The target is a DUF3263 domain-containing protein from Corynebacterium nuruki.

Target sequence: MVDLTDRERAMLEFEHAWWHTEGAKEEEIRRRFGVEPVRYFQQLNRLIERPEAAAADPVLVRTLLARRDDA

Starting nanobody (both chains are numbered sequentially): QVQLQESGGGLVQAGGSLRLSCAASGRGFSRYSMGWFRKAPGKEREFVAAIMSSSGRIYYADSVKGRFAFSRDNAKNTVYLQMNSLKPEDTAVYYCVALRFASGPGYYVISKEYWGQGTQVTVSS

This is the structural model for those sequences.
Amino acid sequence: MVDLTDRERAMLEFEHAWWHTEGAKEEEIRRRFGVEPVRYFQQLNRLIERPEAAAADPVLVRTLLARRDDA
Amino acid sequence: QVQLQESGGGLVQAGGSLRLSCAASGRGFSRYSMGWFRKAPGKEREFVAAIMSSSGRIYYADSVKGRFAFSRDNAKNTVYLQMNSLKPEDTAVYYCVALRFASGPGYYVISKEYWGQGTQVTVSS
Repeated sequence: MVDLTDRERAMLEFEHAWWHTEGAKEEEIRRRFGVEPVRYFQQLNRLIERPEAAAADPVLVRTLLARRDDA
Repeated sequence: QVQLQESGGGLVQAGGSLRLSCAASGRGFSRYSMGWFRKAPGKEREFVAAIMSSSGRIYYADSVKGRFAFSRDNAKNTVYLQMNSLKPEDTAVYYCVALRFASGPGYYVISKEYWGQGTQVTVSS
């Protein structure tokens, strides 16, 4: 059993915040997580597939997974 | 589905320039964030540059800032990477990537990643 890291928990918490613009979110991603926005979303995409993420934040994870196939 | 085709790679002398192209096929090109990653032998794939479709902002790896320029032509469904002042350490296979973020009432949808086949860039000294 592998718990989420502090960083992974912070990513889930971060997704609950409201942002006035997408640019503001992108700047905070770089500042808070130290990665470029494209890498952050790649990491988030992998994180939401883990059962530990669903356990920690079931509503958020369910919502993001439900919307993934909307391409 | 999005299909990506890179071109423009080749052999170039140090200090030289190349322009990479990535043509996308499929629907909704303007809704995709587009980027370039590169893979050198014995190294992990690394970020080079990307445009985020949500904001329109372009981001660069520190190692290429000031030397590489990313651009996008929505009419041609194509992104470009202008590579100037090339160094031997820029030698790699360069990959184009597409990733979609869909917006809704306070939500973002993350699509499947789409990758091109890669184009080889070799910089000789």

All structures are computed, and each change in binding is a prediction rather than a measurement.

## Trial 1: Y59F and E113Y

Together, Y59F and E113Y are predicted to impair binding severely. In the incumbent, the best design so far, Y59 of CDR2 hydrogen-bonds to target E26 and lies against R30, E36 and P37, while E113 of CDR3 touches target Q42. Phenylalanine lacks the hydroxyl for that bond, which may matter, but the variant cannot be placed reliably and either mutation could be responsible.

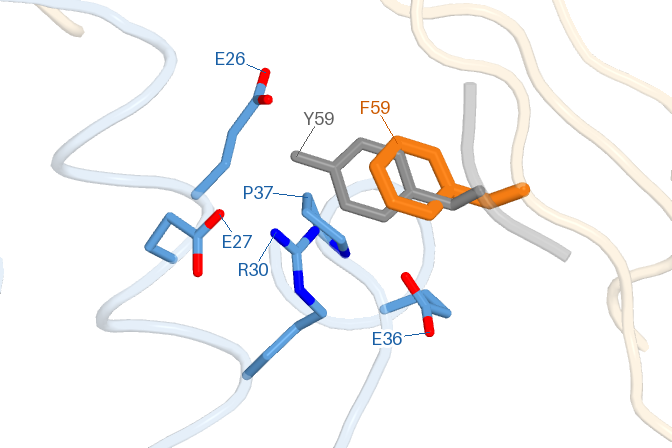
Y59F near target E26, R30, E36 and P37, with the old side chain gray, the new one orange and target residues blue. Each close-up shows one of several predicted models, with close polar atoms joined by dashes; some don't hold up in repeat predictions, and the text doesn't count them.

## Trial 2: L99Y and Y108F

Predicted affinity decreases with the CDR3 mutations L99Y and Y108F. In the incumbent, L99 grazes target V38 and Q42, and Y108 rests against target E22 and K25. Added bulk at 99 or the loss of a hydroxyl beside charged residues could be costly, though the modelled complex is too uncertain to tell.

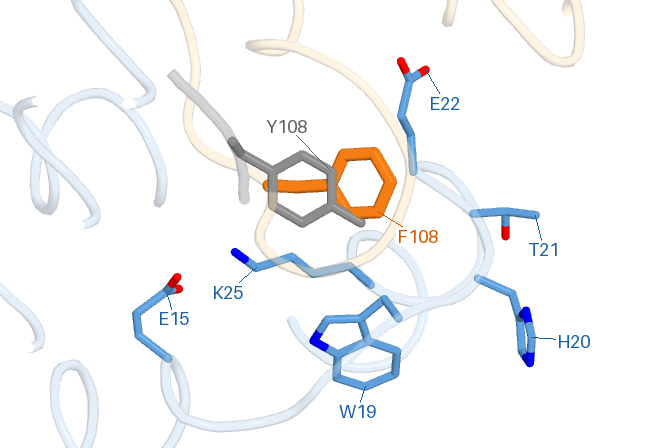
Y108F with target W19, E22 and K25.

## Trial 3: Y59H and I110L

Y59H with I110L is predicted to impair binding. Histidine may be too short to reproduce the tyrosine's bond to target E26. Leucine moves the branch point of CDR3's I110, which fits against target F41 and N45. No dependable structure emerges to test either idea.

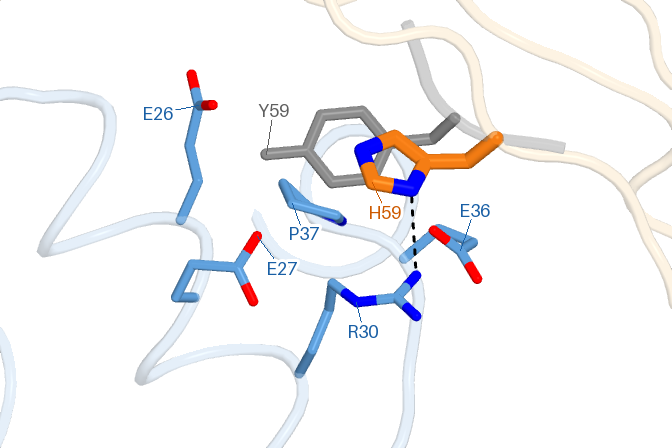
Y59H with target E26, R30, E36 and P37.

## Trial 4: S54E and K112D

With S54E in CDR2 and K112D in CDR3, predicted affinity increases greatly, and this design becomes the incumbent. The contacts do not readily explain why. E54 gives up the serine's hydrogen bond to target E26 and stays against E22, now close to a like charge. Position 112 has no lasting target contact before or after.

Elsewhere, binder L99 settles against target V38, I110 reaches Q42, and E113 now hydrogen-bonds to Q42. The benefit may thus be indirect, through the seating of CDR3.

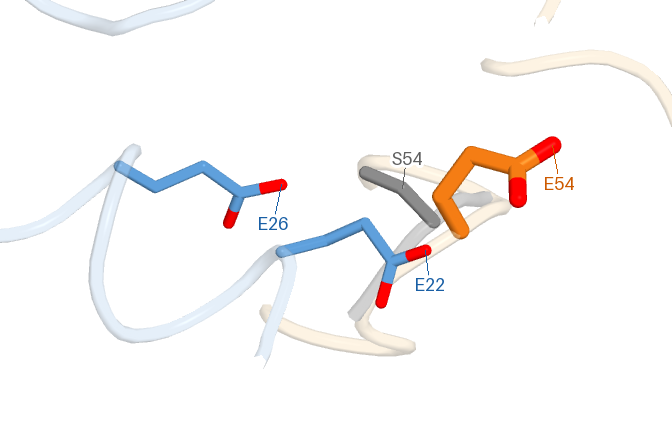
S54E with target E22 and E26.

## Trial 5: S103L and E113K

The CDR3 pair S103L and E113K is predicted to impair binding badly. S103 only brushes target R67, whereas E113 hydrogen-bonds to target Q42. Reversing the charge at 113 could disrupt that bond, and leucine adds bulk at 103, but the variant's placement remains unresolved.

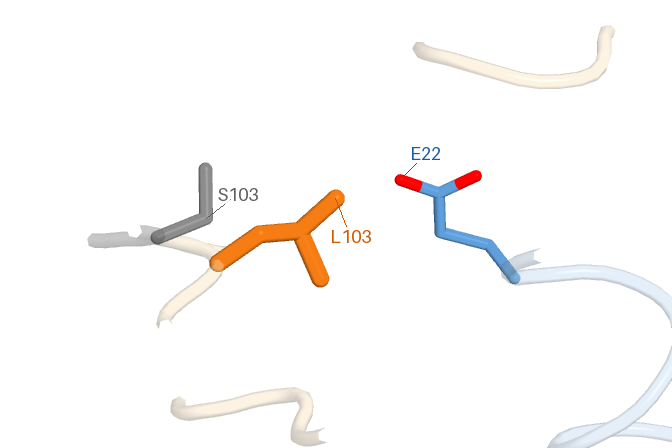
S103L near target E22, with the variant laid onto the earlier design's pose.

## Trial 6: V109L and I110T

Predicted affinity decreases sharply with V109L and I110T. In the incumbent's CDR3, V109 leans on target R68, and I110 lies across target F41, Q42 and N45. Threonine keeps the branched shape but offers less nonpolar surface, while leucine needs more room than valine. Without a trustworthy model, both explanations are tentative.

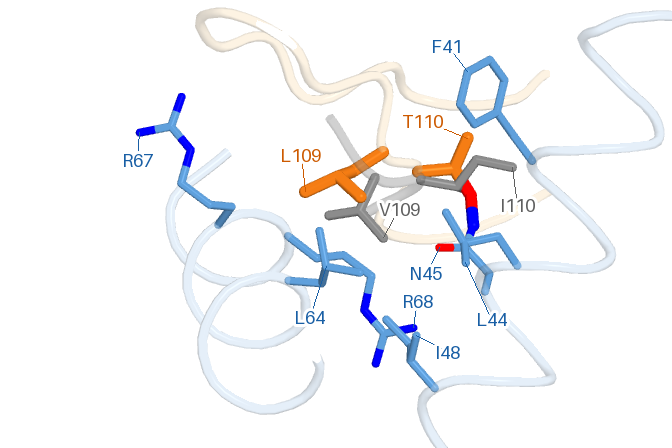
V109L and I110T with target F41, N45, R67 and R68.

## Trial 7: G104D and V109A

Combining G104D and V109A in CDR3 is predicted to impair binding. D104 forms a salt bridge with target R67, which glycine scarcely reached, and A109 still touches target R68. The loss of glycine's backbone freedom or of valine's two methyl groups may outweigh the new ion pair.

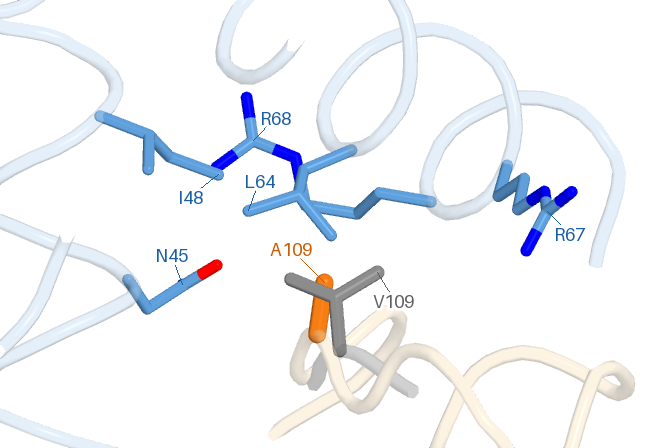
V109A with target L64, R67 and R68.

## Trial 8: Y59N and Y107R

Y59N and Y107R bring a large decrease in predicted affinity. N59 hydrogen-bonds to target R30 but loses the tyrosine's bond to E26 and its broad contact surface. In CDR3, R107 trades contact with target L64 for a hydrogen bond to the E15 backbone, and brings positive charge close to R67. The new bonds appear to be poor compensation for two aromatic rings.

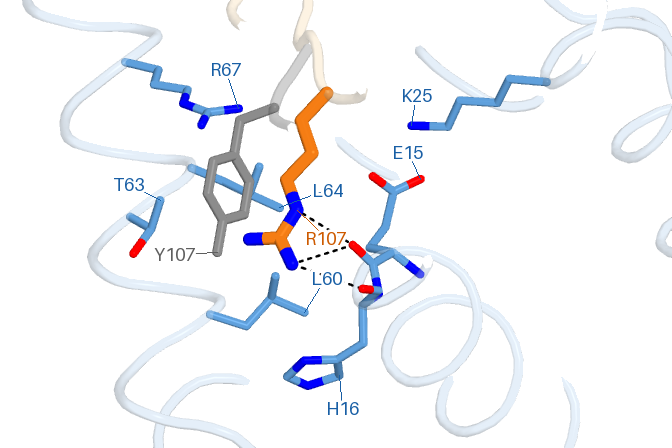
Y107R with target E15, L64 and R67.

## Trial 9: A102I and I110T

A102I together with I110T is predicted to impair binding markedly. The small A102 of CDR3 sits against target R67 and A71, where isoleucine may not fit. Threonine again reduces the nonpolar surface facing target F41. The variant has no reliable placement, so these remain conjectures.

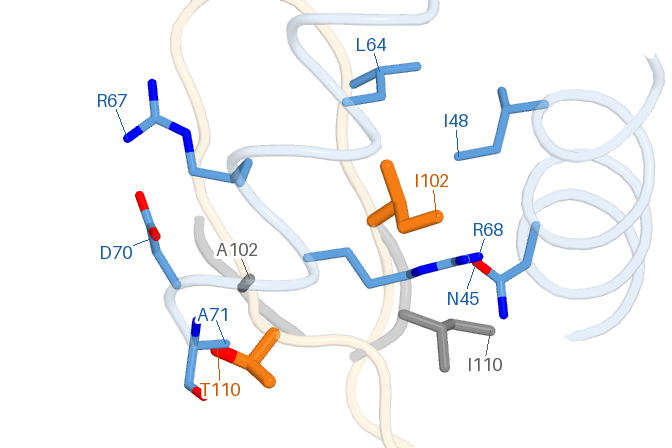
I110T and A102I near target N45, R67 and A71, with the variant laid onto the earlier design's pose.

## Trial 10: A50M and Y108K

Predicted affinity increases with A50M and Y108K, and both pass into the new incumbent. In CDR2, M50 makes firm contact with target V38, which alanine only skims. K108 replaces the tyrosine's contact with target E22 by a salt bridge and still lies against F41. Lysine seems well suited here, with a hydrocarbon stem for the ring and a charged tip for the acid, although the two mutations are tested only together.

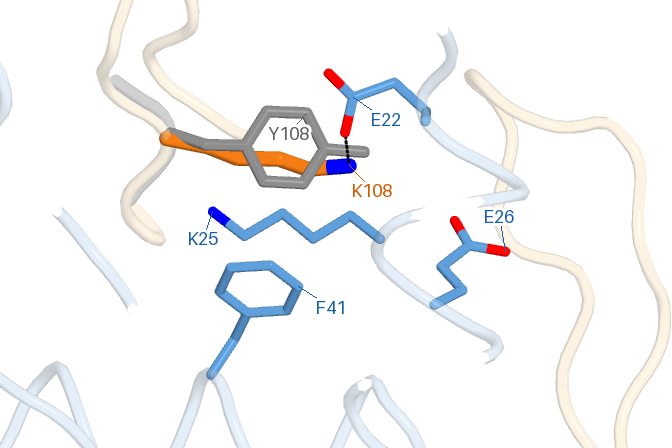
Y108K with target E22 and F41.

## Trial 11: S55N and Y107H

S55N and Y107H are predicted to impair binding strongly. Serine 55 of CDR2 touches target E22 and hydrogen-bonds to E26, but asparagine holds neither contact. Binder M52 also loses target E26 and P37, and framework F37 loses V38. H107 keeps target R67, adds L64 and bonds to the E15 backbone, so loosening around CDR2 is a plausible cause.

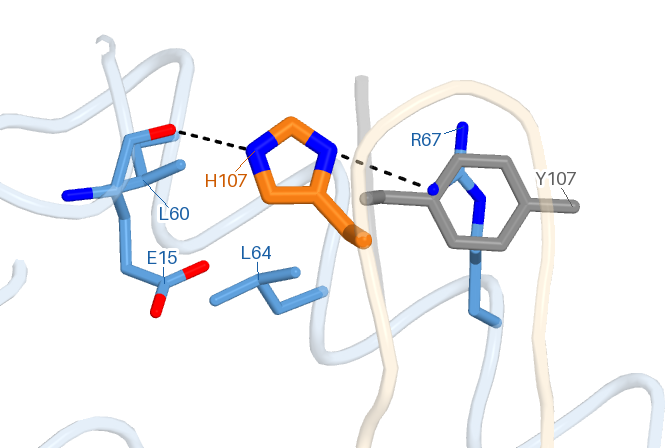
Y107H with target E15, L64 and R67.

## Trial 12: M52G and Y107P

Predicted affinity decreases steeply when M52G joins Y107P. Glycine removes the CDR2 side chain that spans target E26, P37 and F41, and binder E54 and S55 lose contacts too, including the S55 bond to E26. P107 meets target T63, L64 and R67, and the CDR3 backbone gains hydrogen bonds to R67. These gains apparently cannot replace the anchorage of CDR2.

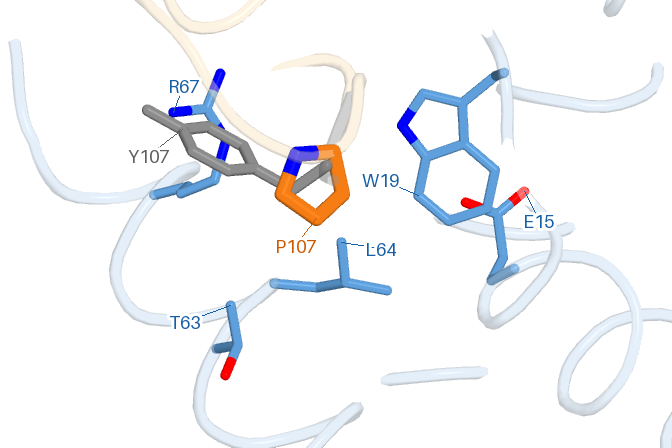
Y107P with target T63, L64 and R67.

## Trial 13: Y107Q and K108H

The neighboring mutations Y107Q and K108H are predicted to impair binding. Q107 touches target L64 and forms backbone-mediated hydrogen bonds with E15 and R67. H108 hydrogen-bonds to target E22 but gives up both the salt bridge and the contact with F41. That exchange, or the missing tyrosine ring at 107, may account for the decrease.

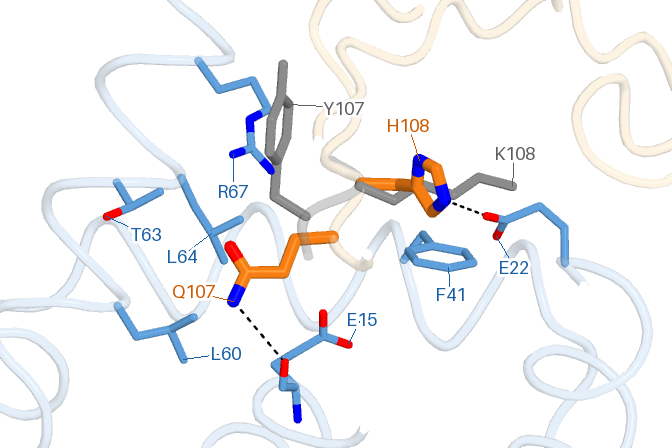
K108H and Y107Q with target E15, E22, F41, L64 and R67.

## Trial 14: M52N and V109D

A large decrease in predicted affinity accompanies M52N and V109D. Both put polar groups in place of nonpolar ones, at 52 against target P37 and F41, and at 109 against target R68. Aspartate could in principle pair with that arginine, but no credible arrangement of the complex is found.

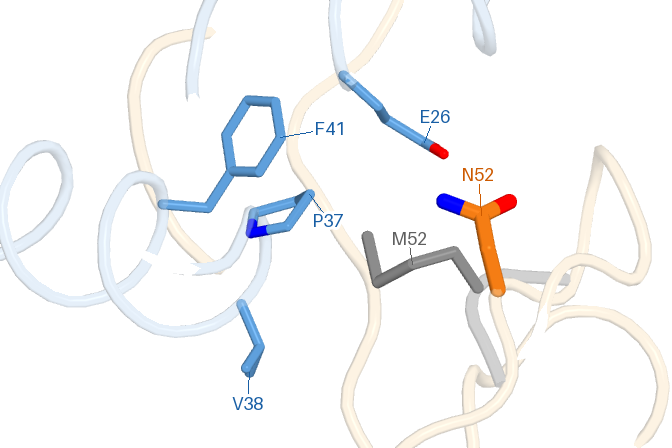
M52N near target E26, P37 and F41, with the variant laid onto the earlier design's pose.

## Trial 15: M50A and P105G

M50A and P105G are predicted to improve binding, and the variant becomes the incumbent. The restored A50 once more only skims target V38, so methionine is evidently dispensable in this setting. In CDR3, G105 lightly touches target R67, whereas proline had no persistent contact. The backbone of binder G104 now hydrogen-bonds to R67, and Y107 shifts from R67 to target L60 and T63. A more flexible loop may allow this fit.

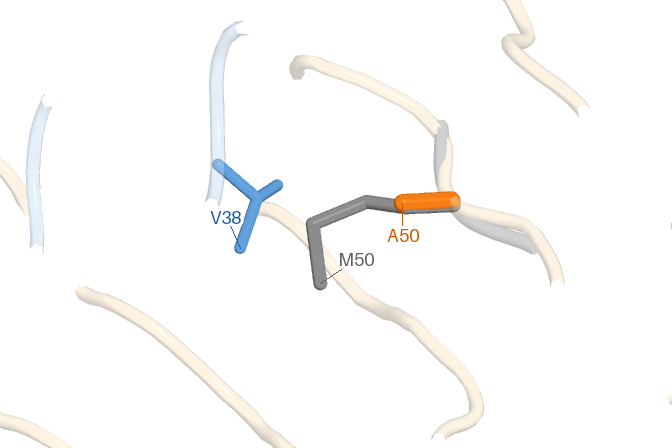
M50A with target V38.

## Trial 16: L99H and V109I

L99H with V109I is predicted to impair binding considerably. Histidine puts a polar ring where leucine meets target V38, and isoleucine enlarges a valine that lies against target R67 and R68. Either could disturb a close fit, but the modelled structure is too doubtful to decide.

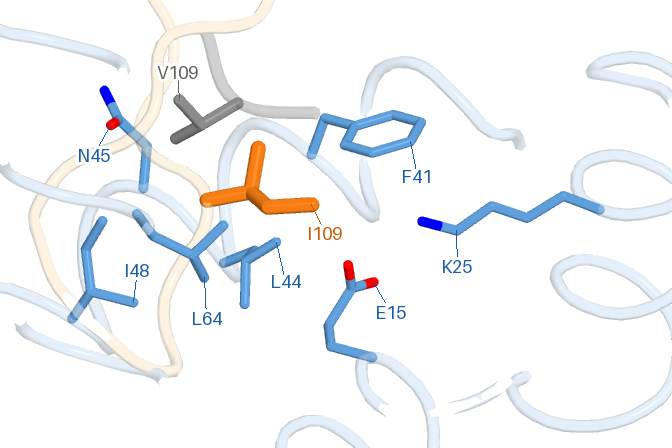
V109I near target F41, N45 and L64, with the variant laid onto the earlier design's pose.

## The resulting design

The best design overall comes from trial 15 and carries S54E, P105G, Y108K and K112D. Its predicted affinity is much higher than that of the starting nanobody, and its interface is modelled with confidence.

Final sequence: QVQLQESGGGLVQAGGSLRLSCAASGRGFSRYSMGWFRKAPGKEREFVAAIMSESGRIYYADSVKGRFAFSRDNAKNTVYLQMNSLKPEDTAVYYCVALRFASGGGYKVISDEYWGQGTQVTVSS

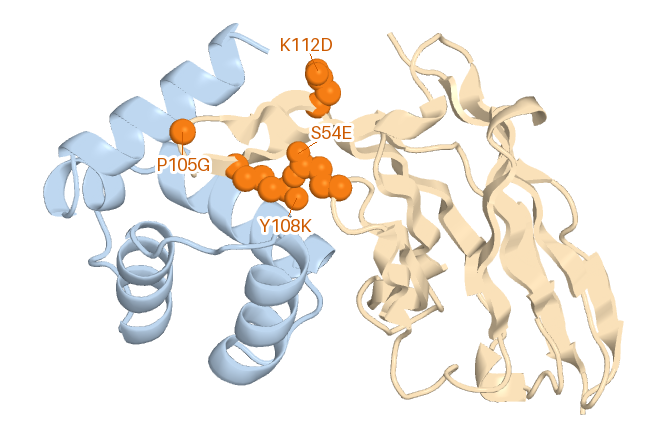
The final complex, with the target pale blue, the binder pale orange and side chains that differ from the start as orange spheres.

## What the target wants

Because every trial changes two residues, preferences at single positions are inferences. In CDR2, the predictions favor a long nonpolar M52 against target P37 and F41, with a small S55 and an aromatic Y59 both hydrogen-bonding to target E26. Binder R57, never varied, forms a salt bridge with target E27. E54 and D112 are favored as a pair, for reasons the contacts leave unclear.

In CDR3, the predictions favor aliphatic side chains of the original shapes: L99 at target V38, V109 at R67 and R68, and I110 at F41 and Q42. They also favor K108 between target E22 and F41, Y107 against L60, T63 and L64, and E113 bonded to Q42. Small residues at binder positions 102 to 105 appear to suit the approach to target R67.

The changes to avoid are those that shorten M52, replace Y59 or Y107, or alter the size, shape or polarity of the aliphatic CDR3 residues. A new hydrogen bond or salt bridge often fails to increase predicted affinity when existing contacts are sacrificed alongside it.